# Substitutions in a minibinder against 7-cyano-7-deazaguanine reductase

The starting design is a 79-residue helical minibinder that rests its first three helices against NADPH-dependent 7-cyano-7-deazaguanine reductase from Desulfobacterales. All structures and binding effects here are computed predictions, with no experimental measurements behind them.

Target sequence: MVENKTYKPSYRIEDPGIVKADILEPIPYAYKSKRSIDITIEQPEYTSVCPMTGLPDNGCITIRYRPDQTIVELKSLKYYLLQYRNVGMFYEHVVNKILDDLVRVLSPLRMEVTGEFTPRGGISSLATAVYEKGQSANL

Starting binder: DEERARALVRAILADLDFFIEDLESGPEPYATRLLAANPALHRHADAEMRRSRNPRVRRVWRRARRRVRRVARRRYGLR

Computed backbone of the complex, before any changes:
Amino acid sequence: MVENKTYKPSYRIEDPGIVKADILEPIPYAYKSKRSIDITIEQPEYTSVCPMTGLPDNGCITIRYRPDQTIVELKSLKYYLLQYRNVGMFYEHVVNKILDDLVRVLSPLRMEVTGEFTPRGGISSLATAVYEKGQSANL
Amino acid sequence: DEERARALVRAILADLDFFIEDLESGPEPYATRLLAANPALHRHADAEMRRSRNPRVRRVWRRARRRVRRVARRRYGLR
Repeated sequence: MVENKTYKPSYRIEDPGIVKADILEPIPYAYKSKRSIDITIEQPEYTSVCPMTGLPDNGCITIRYRPDQTIVELKSLKYYLLQYRNVGMFYEHVVNKILDDLVRVLSPLRMEVTGEFTPRGGISSLATAVYEKGQSANL
Repeated sequence: DEERARALVRAILADLDFFIEDLESGPEPYATRLLAANPALHRHADAEMRRSRNPRVRRVWRRARRRVRRVARRRYGLR
């Protein structure tokens, strides 16, 4: 029998699975038959925790999307992002989770989620995850 | 369900000032609409929020409960 060692830090690091997307509220896009638009939403005070250290990761999350049938209600998005406060995730994974959750709720024509995170050890990073409707994984 | 309630409670507690702004934003604030539409979610969140050791949290939550009840009655005919 092989014992797996699981590190659980004392900093109350929460599992990413506690972030629930069903809190997001889609609203009908009244101009869907008239024109496309690009919407940009910024959350400059995003916070989660580094899963390795338990220390805060601060950054700016930017969501750019072209809606199809719905747009996101902004307060619901704020509550959604606040769920990450004590969640342990690498920020490259954060942008992917946010994208997946928003795509599932909104079914946009295109969406980009960009995370720009405060430098650690002199290195800063910017990660962008992209979705376009009708695009699928190459098999 | 219980996991969704814990998630909502954590989000509210992460920025209580934003929650207060939401409660004051009009006749049907987002958080109260969500809770009014989901009685089980509200029940579980209520259990957690009433246990808060922070009296400000308990006070704000009592106000929120009244708003949820009002919205539920208006939208769904519930008590």

Residues belong to the binder unless marked as the target's. A11, F18, F19, D22, Y30 and A31 gather around target Y79, while D15, D22 and R33 form salt bridges with target K78, K75 and E25, respectively. Each mutant is made from the incumbent, the best design so far, and replaces it only by ranking better.

## E3D+R10N+I12L+D22M

What happens when three substitutions in helix 1 accompany D22M in helix 2? The mutant ranks far worse, with no reliable placement on the target. Methionine cannot reproduce D22's salt bridge to target K75 or its hydrogen bond to target Y79. That loss may matter, although R10's hold on target I18 is altered too.

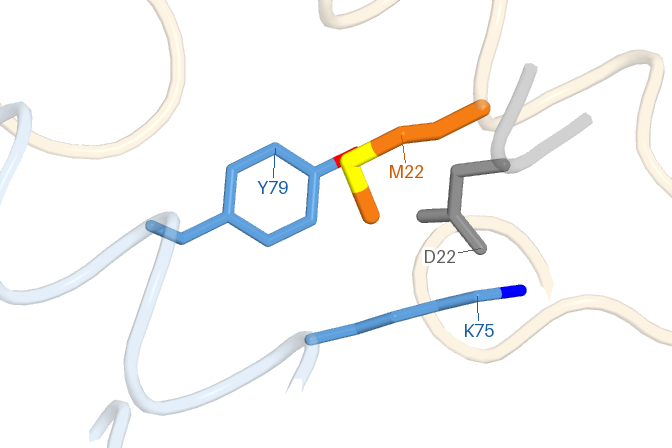
D22M, overlaid on the earlier pose beside target K75 and Y79, with the old side chain gray, the new one orange and target residues blue. Only one of the repeated predictions is pictured each time, with dashes for its possible hydrogen bonds; the description keeps to bonds found in a majority of the models.

## A11V+F18Q

How does a branched residue in helix 1 fare alongside an amide in helix 2? Predicted affinity decreases sharply, and the binding geometry becomes uncertain. Valine may crowd target Y79 where A11 fits, while glutamine removes the ring that lies against target K75, K78 and Y79.

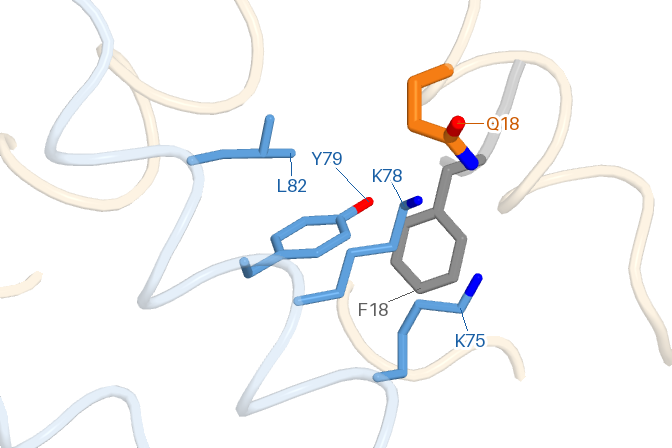
F18Q with target K75, K78, Y79 and L82.

## L8A+F18P+D22L+Y30F

What follows from nonpolar replacements across the first three helices? The mutant comes out far behind in the prediction and finds no convincing pose. Proline probably distorts helix 2, and leucine lacks D22's charge. Phenylalanine drops the hydroxyl of Y30, which hydrogen-bonds to the backbone of target I23.

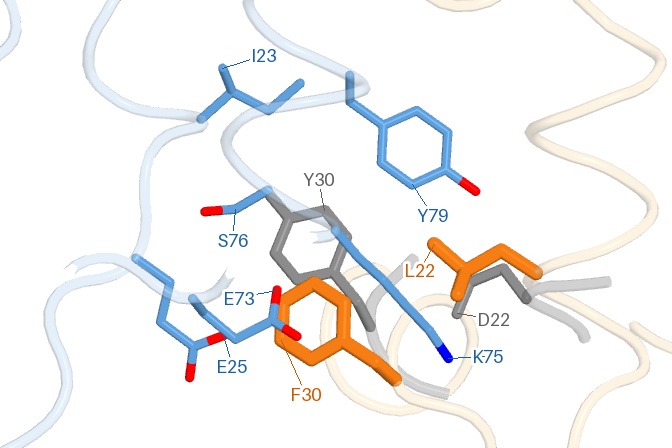
Y30F and D22L, overlaid on the earlier pose near target I23, K75, S76 and Y79.

## R10T+F19R+Y30F+L34M

What if Y30F comes with different companions? This mutant scores far below the incumbent, its position unresolved. Arginine puts a charge where F19 meets target Y79, and flexible methionine replaces L34 against target I23. With R10 also changed, Y30F cannot be singled out.

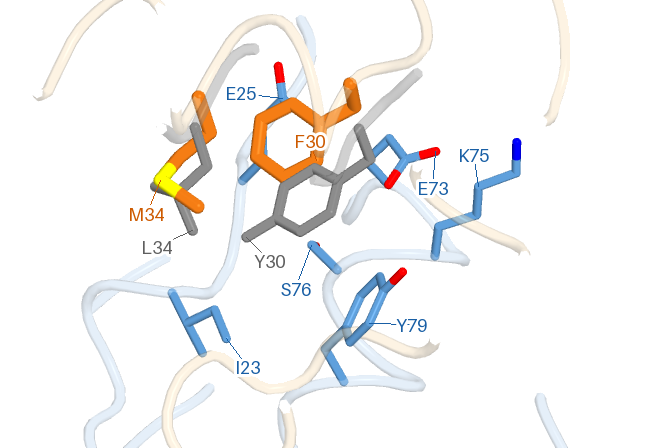
Y30F and L34M, overlaid on the earlier pose near target I23, S76 and Y79.

## R10L+I12Y+S25Q+R33K

How do two hydrophobic replacements in helix 1 combine with two polar ones further along? The result is much inferior by the score, and no dependable complex emerges. Leucine cannot donate R10's hydrogen bond to the target I18 backbone. Glutamine and lysine keep the polarity of S25 and R33, but their different reach may misalign the links to target K75 and E25.

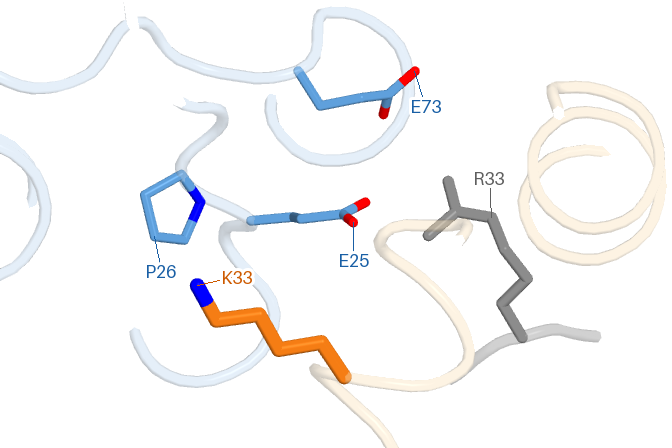
R33K, overlaid on the earlier pose near target E25, P26 and E73.

## A7K+A11V+A14P+F19L

What comes of replacing three alanines in helix 1 along with F19? Predicted affinity decreases steeply, leaving the docking in doubt. Lysine brings a like charge toward target K20, which A7 touches. Proline may disturb the helix end where A14 meets target L82 and R85.

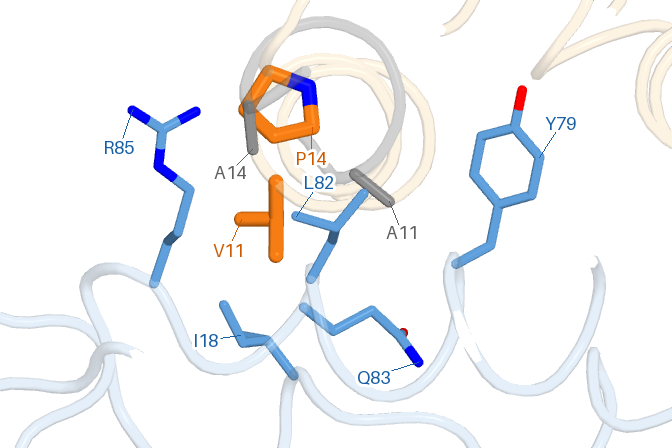
A11V and A14P with target Y79, L82, Q83 and R85.

## A7R+A14R+F18M+F19Y

How does the binder respond to arginines in helix 1 and changes at both neighboring phenylalanines? It ranks much worse and has no trustworthy pose. The arginines replace alanines facing target K20 and R85, so repulsion is plausible. Methionine also gives up F18's flat packing surface.

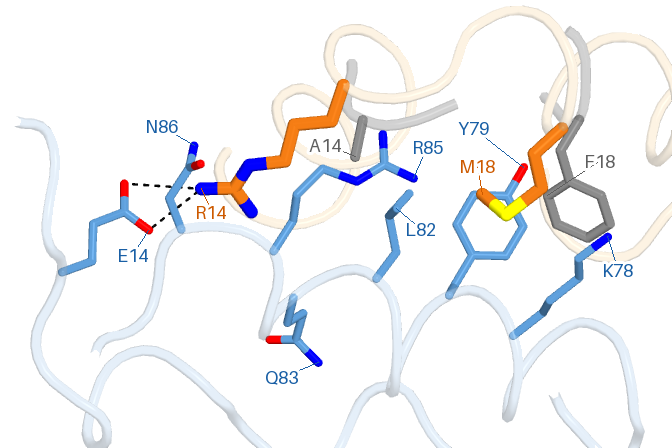
F18M and A14R with target K78, Y79, L82 and R85.

## A14K+F18Y

Does keeping a ring at position 18 make a difference when A14 becomes lysine? The mutant falls far behind in the prediction, without a settled orientation. Lysine may repel target R85, or tyrosine's hydroxyl may fit poorly among target K75, K78 and Y79.

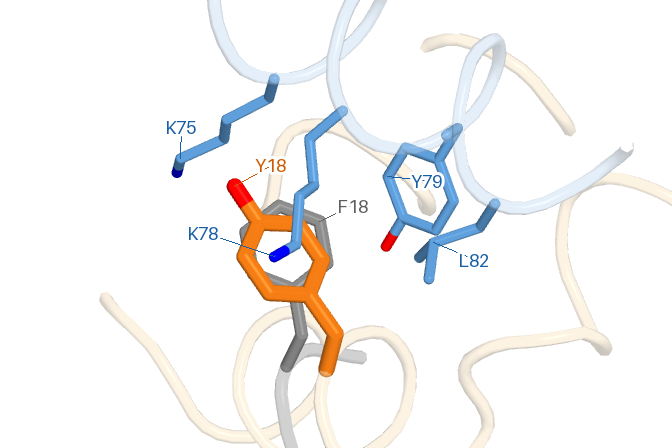
F18Y, overlaid on the earlier pose beside target K75, K78, Y79 and L82.

## A7Y+A11S+D15N+R33Q

What is the effect of neutral replacements at two alanines and two charged sites? The mutant scores well below the incumbent and cannot be placed with assurance. Neither amide can preserve a salt bridge, D15's to target K78 or R33's to target E25. Tyrosine also adds bulk near target K20.

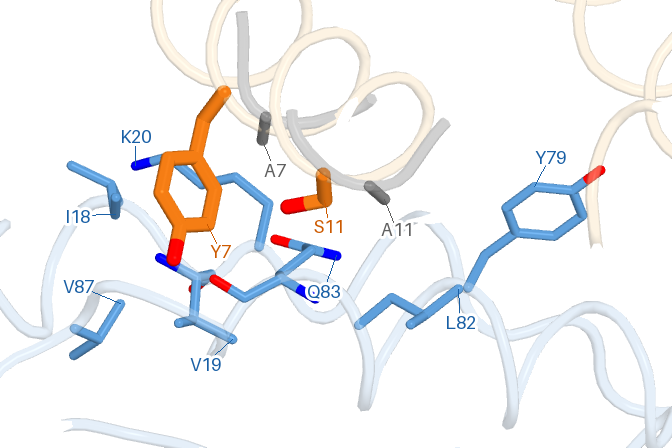
A7Y and A11S, overlaid on the earlier pose near target I18, K20, Y79 and Q83.

## R10Y+D15E+D22H+L34E

What does rearranging charge along the interface do? Predicted affinity decreases greatly, and the model offers no firm arrangement. Mostly neutral histidine is probably a poor substitute for D22 beside target K75. Glutamate puts a charge where L34 covers hydrophobic target I23.

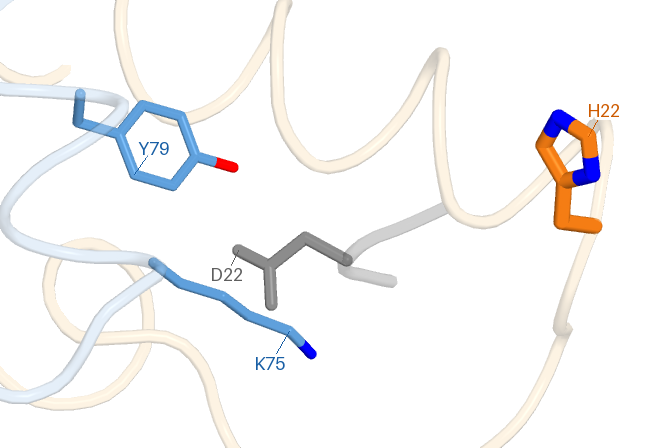
D22H, overlaid on the earlier pose beside target K75 and Y79.

## R10E+D15E

How do glutamates fare in helix 1 and the following loop? The pair is far inferior by the score, with an uncertain binding mode. E10's carboxylate cannot donate a hydrogen bond to the target I18 backbone. E15 keeps its charge, but may be too long for D15's place against target K78 and L82.

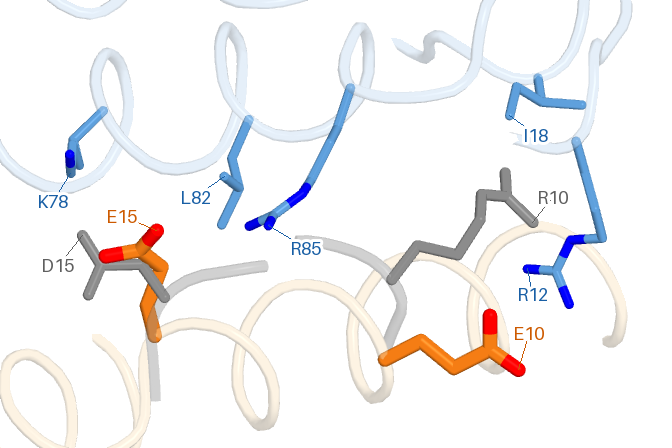
D15E and R10E with target R12, I18, K78, L82 and R85.

## L8E+R10Y

What if the changes stay within helix 1? The mutant ranks far worse and lacks a credible pose. Tyrosine may not reproduce R10's hydrogen bond and packing at target I18. L8 has no lasting target contact, though charging it could disturb the binder's own packing.

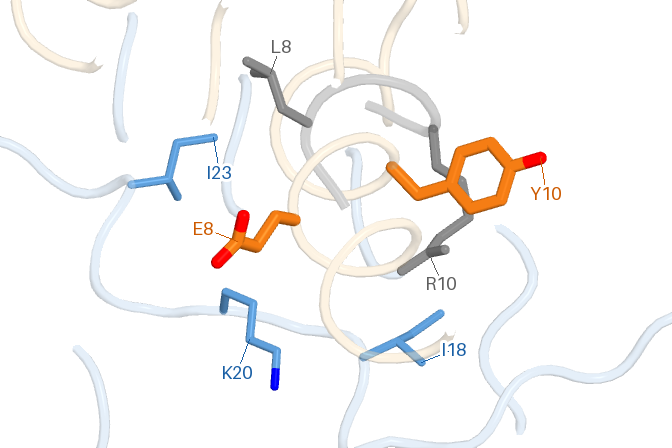
R10Y and L8E, overlaid on the earlier pose near target I18, K20 and I23.

## L8W+A11R

How does helix 1 respond to two larger side chains? It yields a mutant far behind in the prediction, with no well-defined complex. Arginine probably needs more room than A11 occupies against target Y79, and tryptophan adds bulk one turn away.

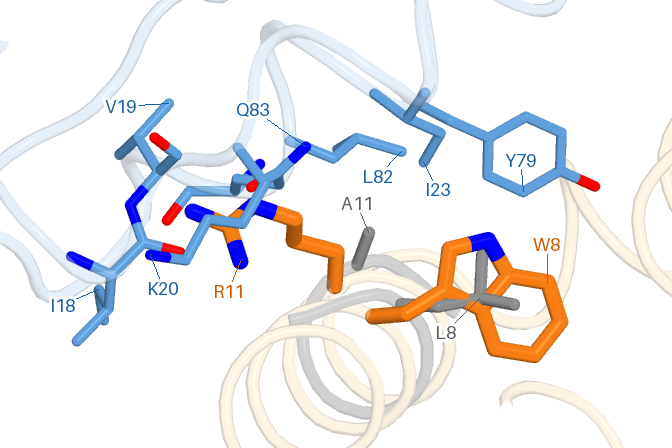
A11R and L8W, overlaid on the earlier pose near target I23, Y79, L82 and Q83.

## F18I+F19I

Can isoleucines stand in for the phenylalanines of helix 2? The mutant scores far below the incumbent, and its placement is unreliable. Both rings lie against target Y79. Isoleucine is hydrophobic too, but shorter and branched near the backbone, which suggests that shape matters here.

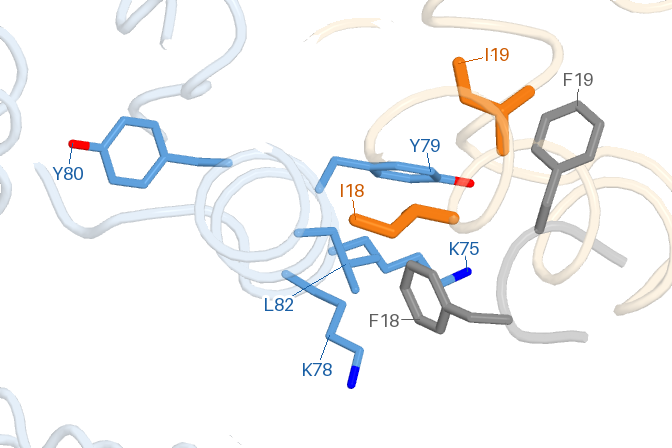
F18I and F19I, overlaid on the earlier pose near target K75, K78 and Y79.

## R4K+A14L

What happens with substitutions at opposite ends of helix 1? Predicted affinity decreases. K4 still touches target D22 but loses R4's salt bridge. L14 keeps contact with target R85 and adds a backbone hydrogen bond there, yet leaves target L82, while F19 loses target Y79. New packing by E3 on target K20 and by L8 on target I23 and Y79 apparently does not compensate.

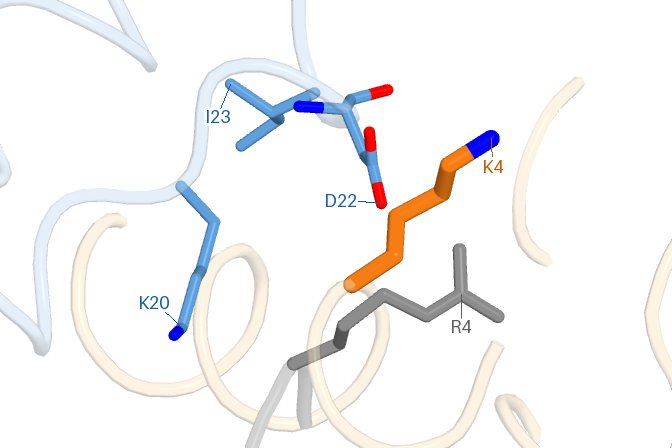
R4K with target K20, D22 and I23.

## E3F+A7E

What about a ring and an acid early in helix 1? This mutant ranks much worse, with its pose left in doubt. E3 only grazes target K20, while A7 rests against it. Glutamate might be expected to suit that lysine, so the contacts give no clear explanation, though crowding is possible.

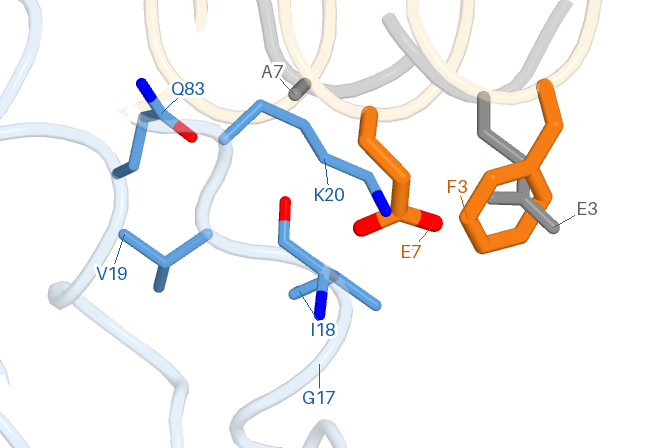
A7E and E3F, overlaid on the earlier pose near target I18, K20 and Q83.

## A37R+H42F

What do substitutions in helices 3 and 4 bring? The mutant comes out ahead in the prediction and becomes the incumbent. Neither original residue contacts the target consistently, nor does F42, and R37 merely brushes target D22 and I23. L8, however, gains packing on target Q83.

The benefit may be indirect, because helix 1 now sits differently. R4 adds hydrogen bonds to target Q83 and the target I18 backbone, and A7 lies against target E14. Like charges also sit close together: E3 with target E14, and R10 with target R12.

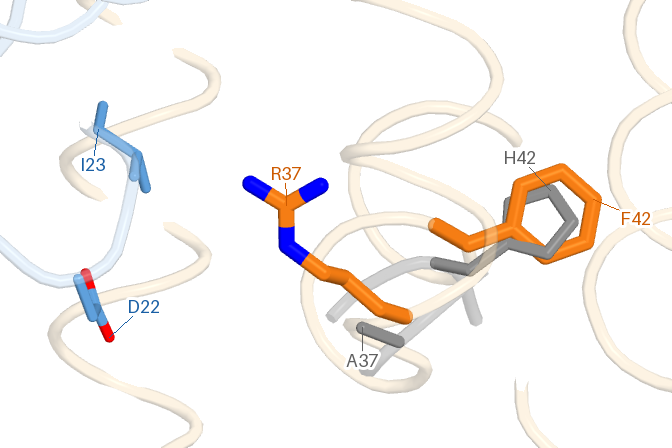
A37R and H42F, with the old binder overlaid on the new pose near target D22 and I23.

## R4P+F19M

How does this incumbent respond to proline in helix 1 and methionine in helix 2? The mutant is inferior by the score and is set aside. P4 still rests on target I18 and K20, but loses R4's hydrogen bonds and its salt bridge to target D22. M19 retains contact with target Y79, while binder D22 stops packing there.

A11 gains target L82 and R85, Y30 gains target E25, and R10 moves clear of target R12. A poorer fit around target Y79, or proline's constraint on the helix, may outweigh these gains.

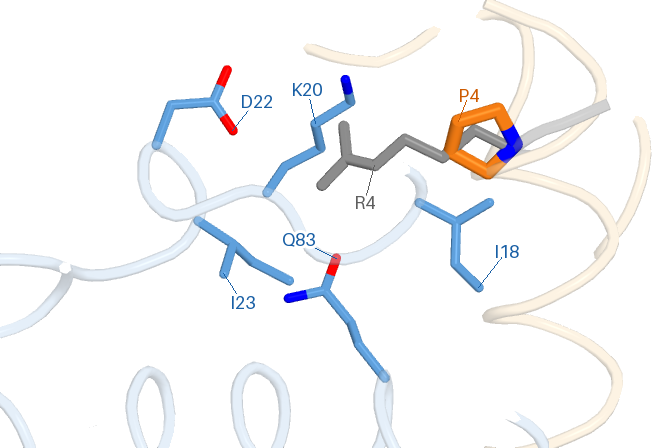
R4P with target I18, K20, D22 and Q83.

## E3A+R4A+A7G+L78I

What results from shrinking three side chains in helix 1 and changing a loop residue near the C-terminus? Predicted affinity increases, and this mutant takes over as incumbent. A3 removes the like-charge pairing with target E14. A4 keeps the packing on target I18 and K20 without R4's polar bonds, so those are not indispensable. G7 only skims target E14 and I18, and position 78 stays off the interface.

R10 now hydrogen-bonds to the target R12 backbone and lies against target N86, while A11 gains target L82. Smaller side chains may let helix 1 settle more closely, but no substitution is tested alone.

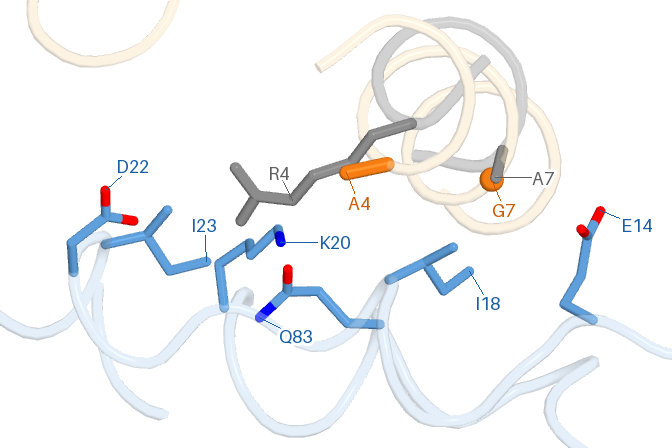
R4A and A7G with target E14, I18, K20, D22 and Q83.

## The resulting design

The best design overall carries E3A+R4A+A7G+A37R+H42F+L78I. It ranks far better than the start, and its interface is predicted with confidence.

Final binder: DEAAARGLVRAILADLDFFIEDLESGPEPYATRLLARNPALFRHADAEMRRSRNPRVRRVWRRARRRVRRVARRRYGIR

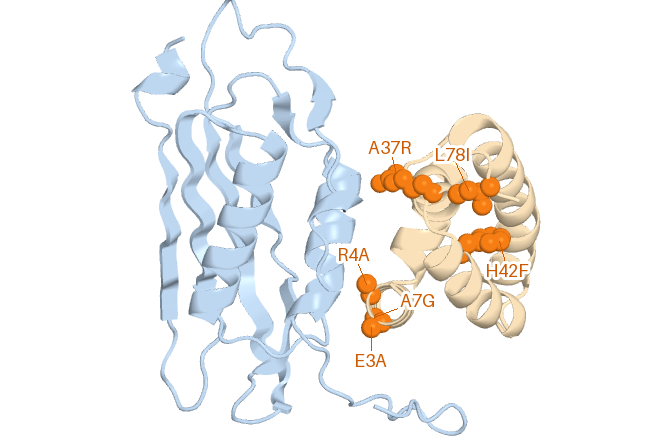
The whole final complex, with the target pale blue, the binder pale orange and side chains that differ from the start as orange spheres.

## What this target wants from a binder

The predictions favor a hydrophobic cradle for target Y79, formed by I12 and the rings of F18, F19 and Y30. Y30 also hydrogen-bonds to the backbone of target I23, whose side chain L34 covers.

Around this center they favor complementary charges: aspartates at 1, 15 and 22 for target K20, K78 and K75, and arginines at 10 and 33 for target E14 and E25. Small, polar S25 adds a hydrogen bond to target K75.

Along helix 1 they favor small residues at 3, 4, 7, 11 and 14, with L8 reaching target Q83. R37 and F42 are favored as a pair, for reasons that remain unclear.

They disfavor bulk at 7, 11 and 14, helical prolines, replacement of R10 or the aromatic cluster, and removal of the acids facing the target's lysines. Because every mutant combines substitutions, these preferences are inferences from groups of changes.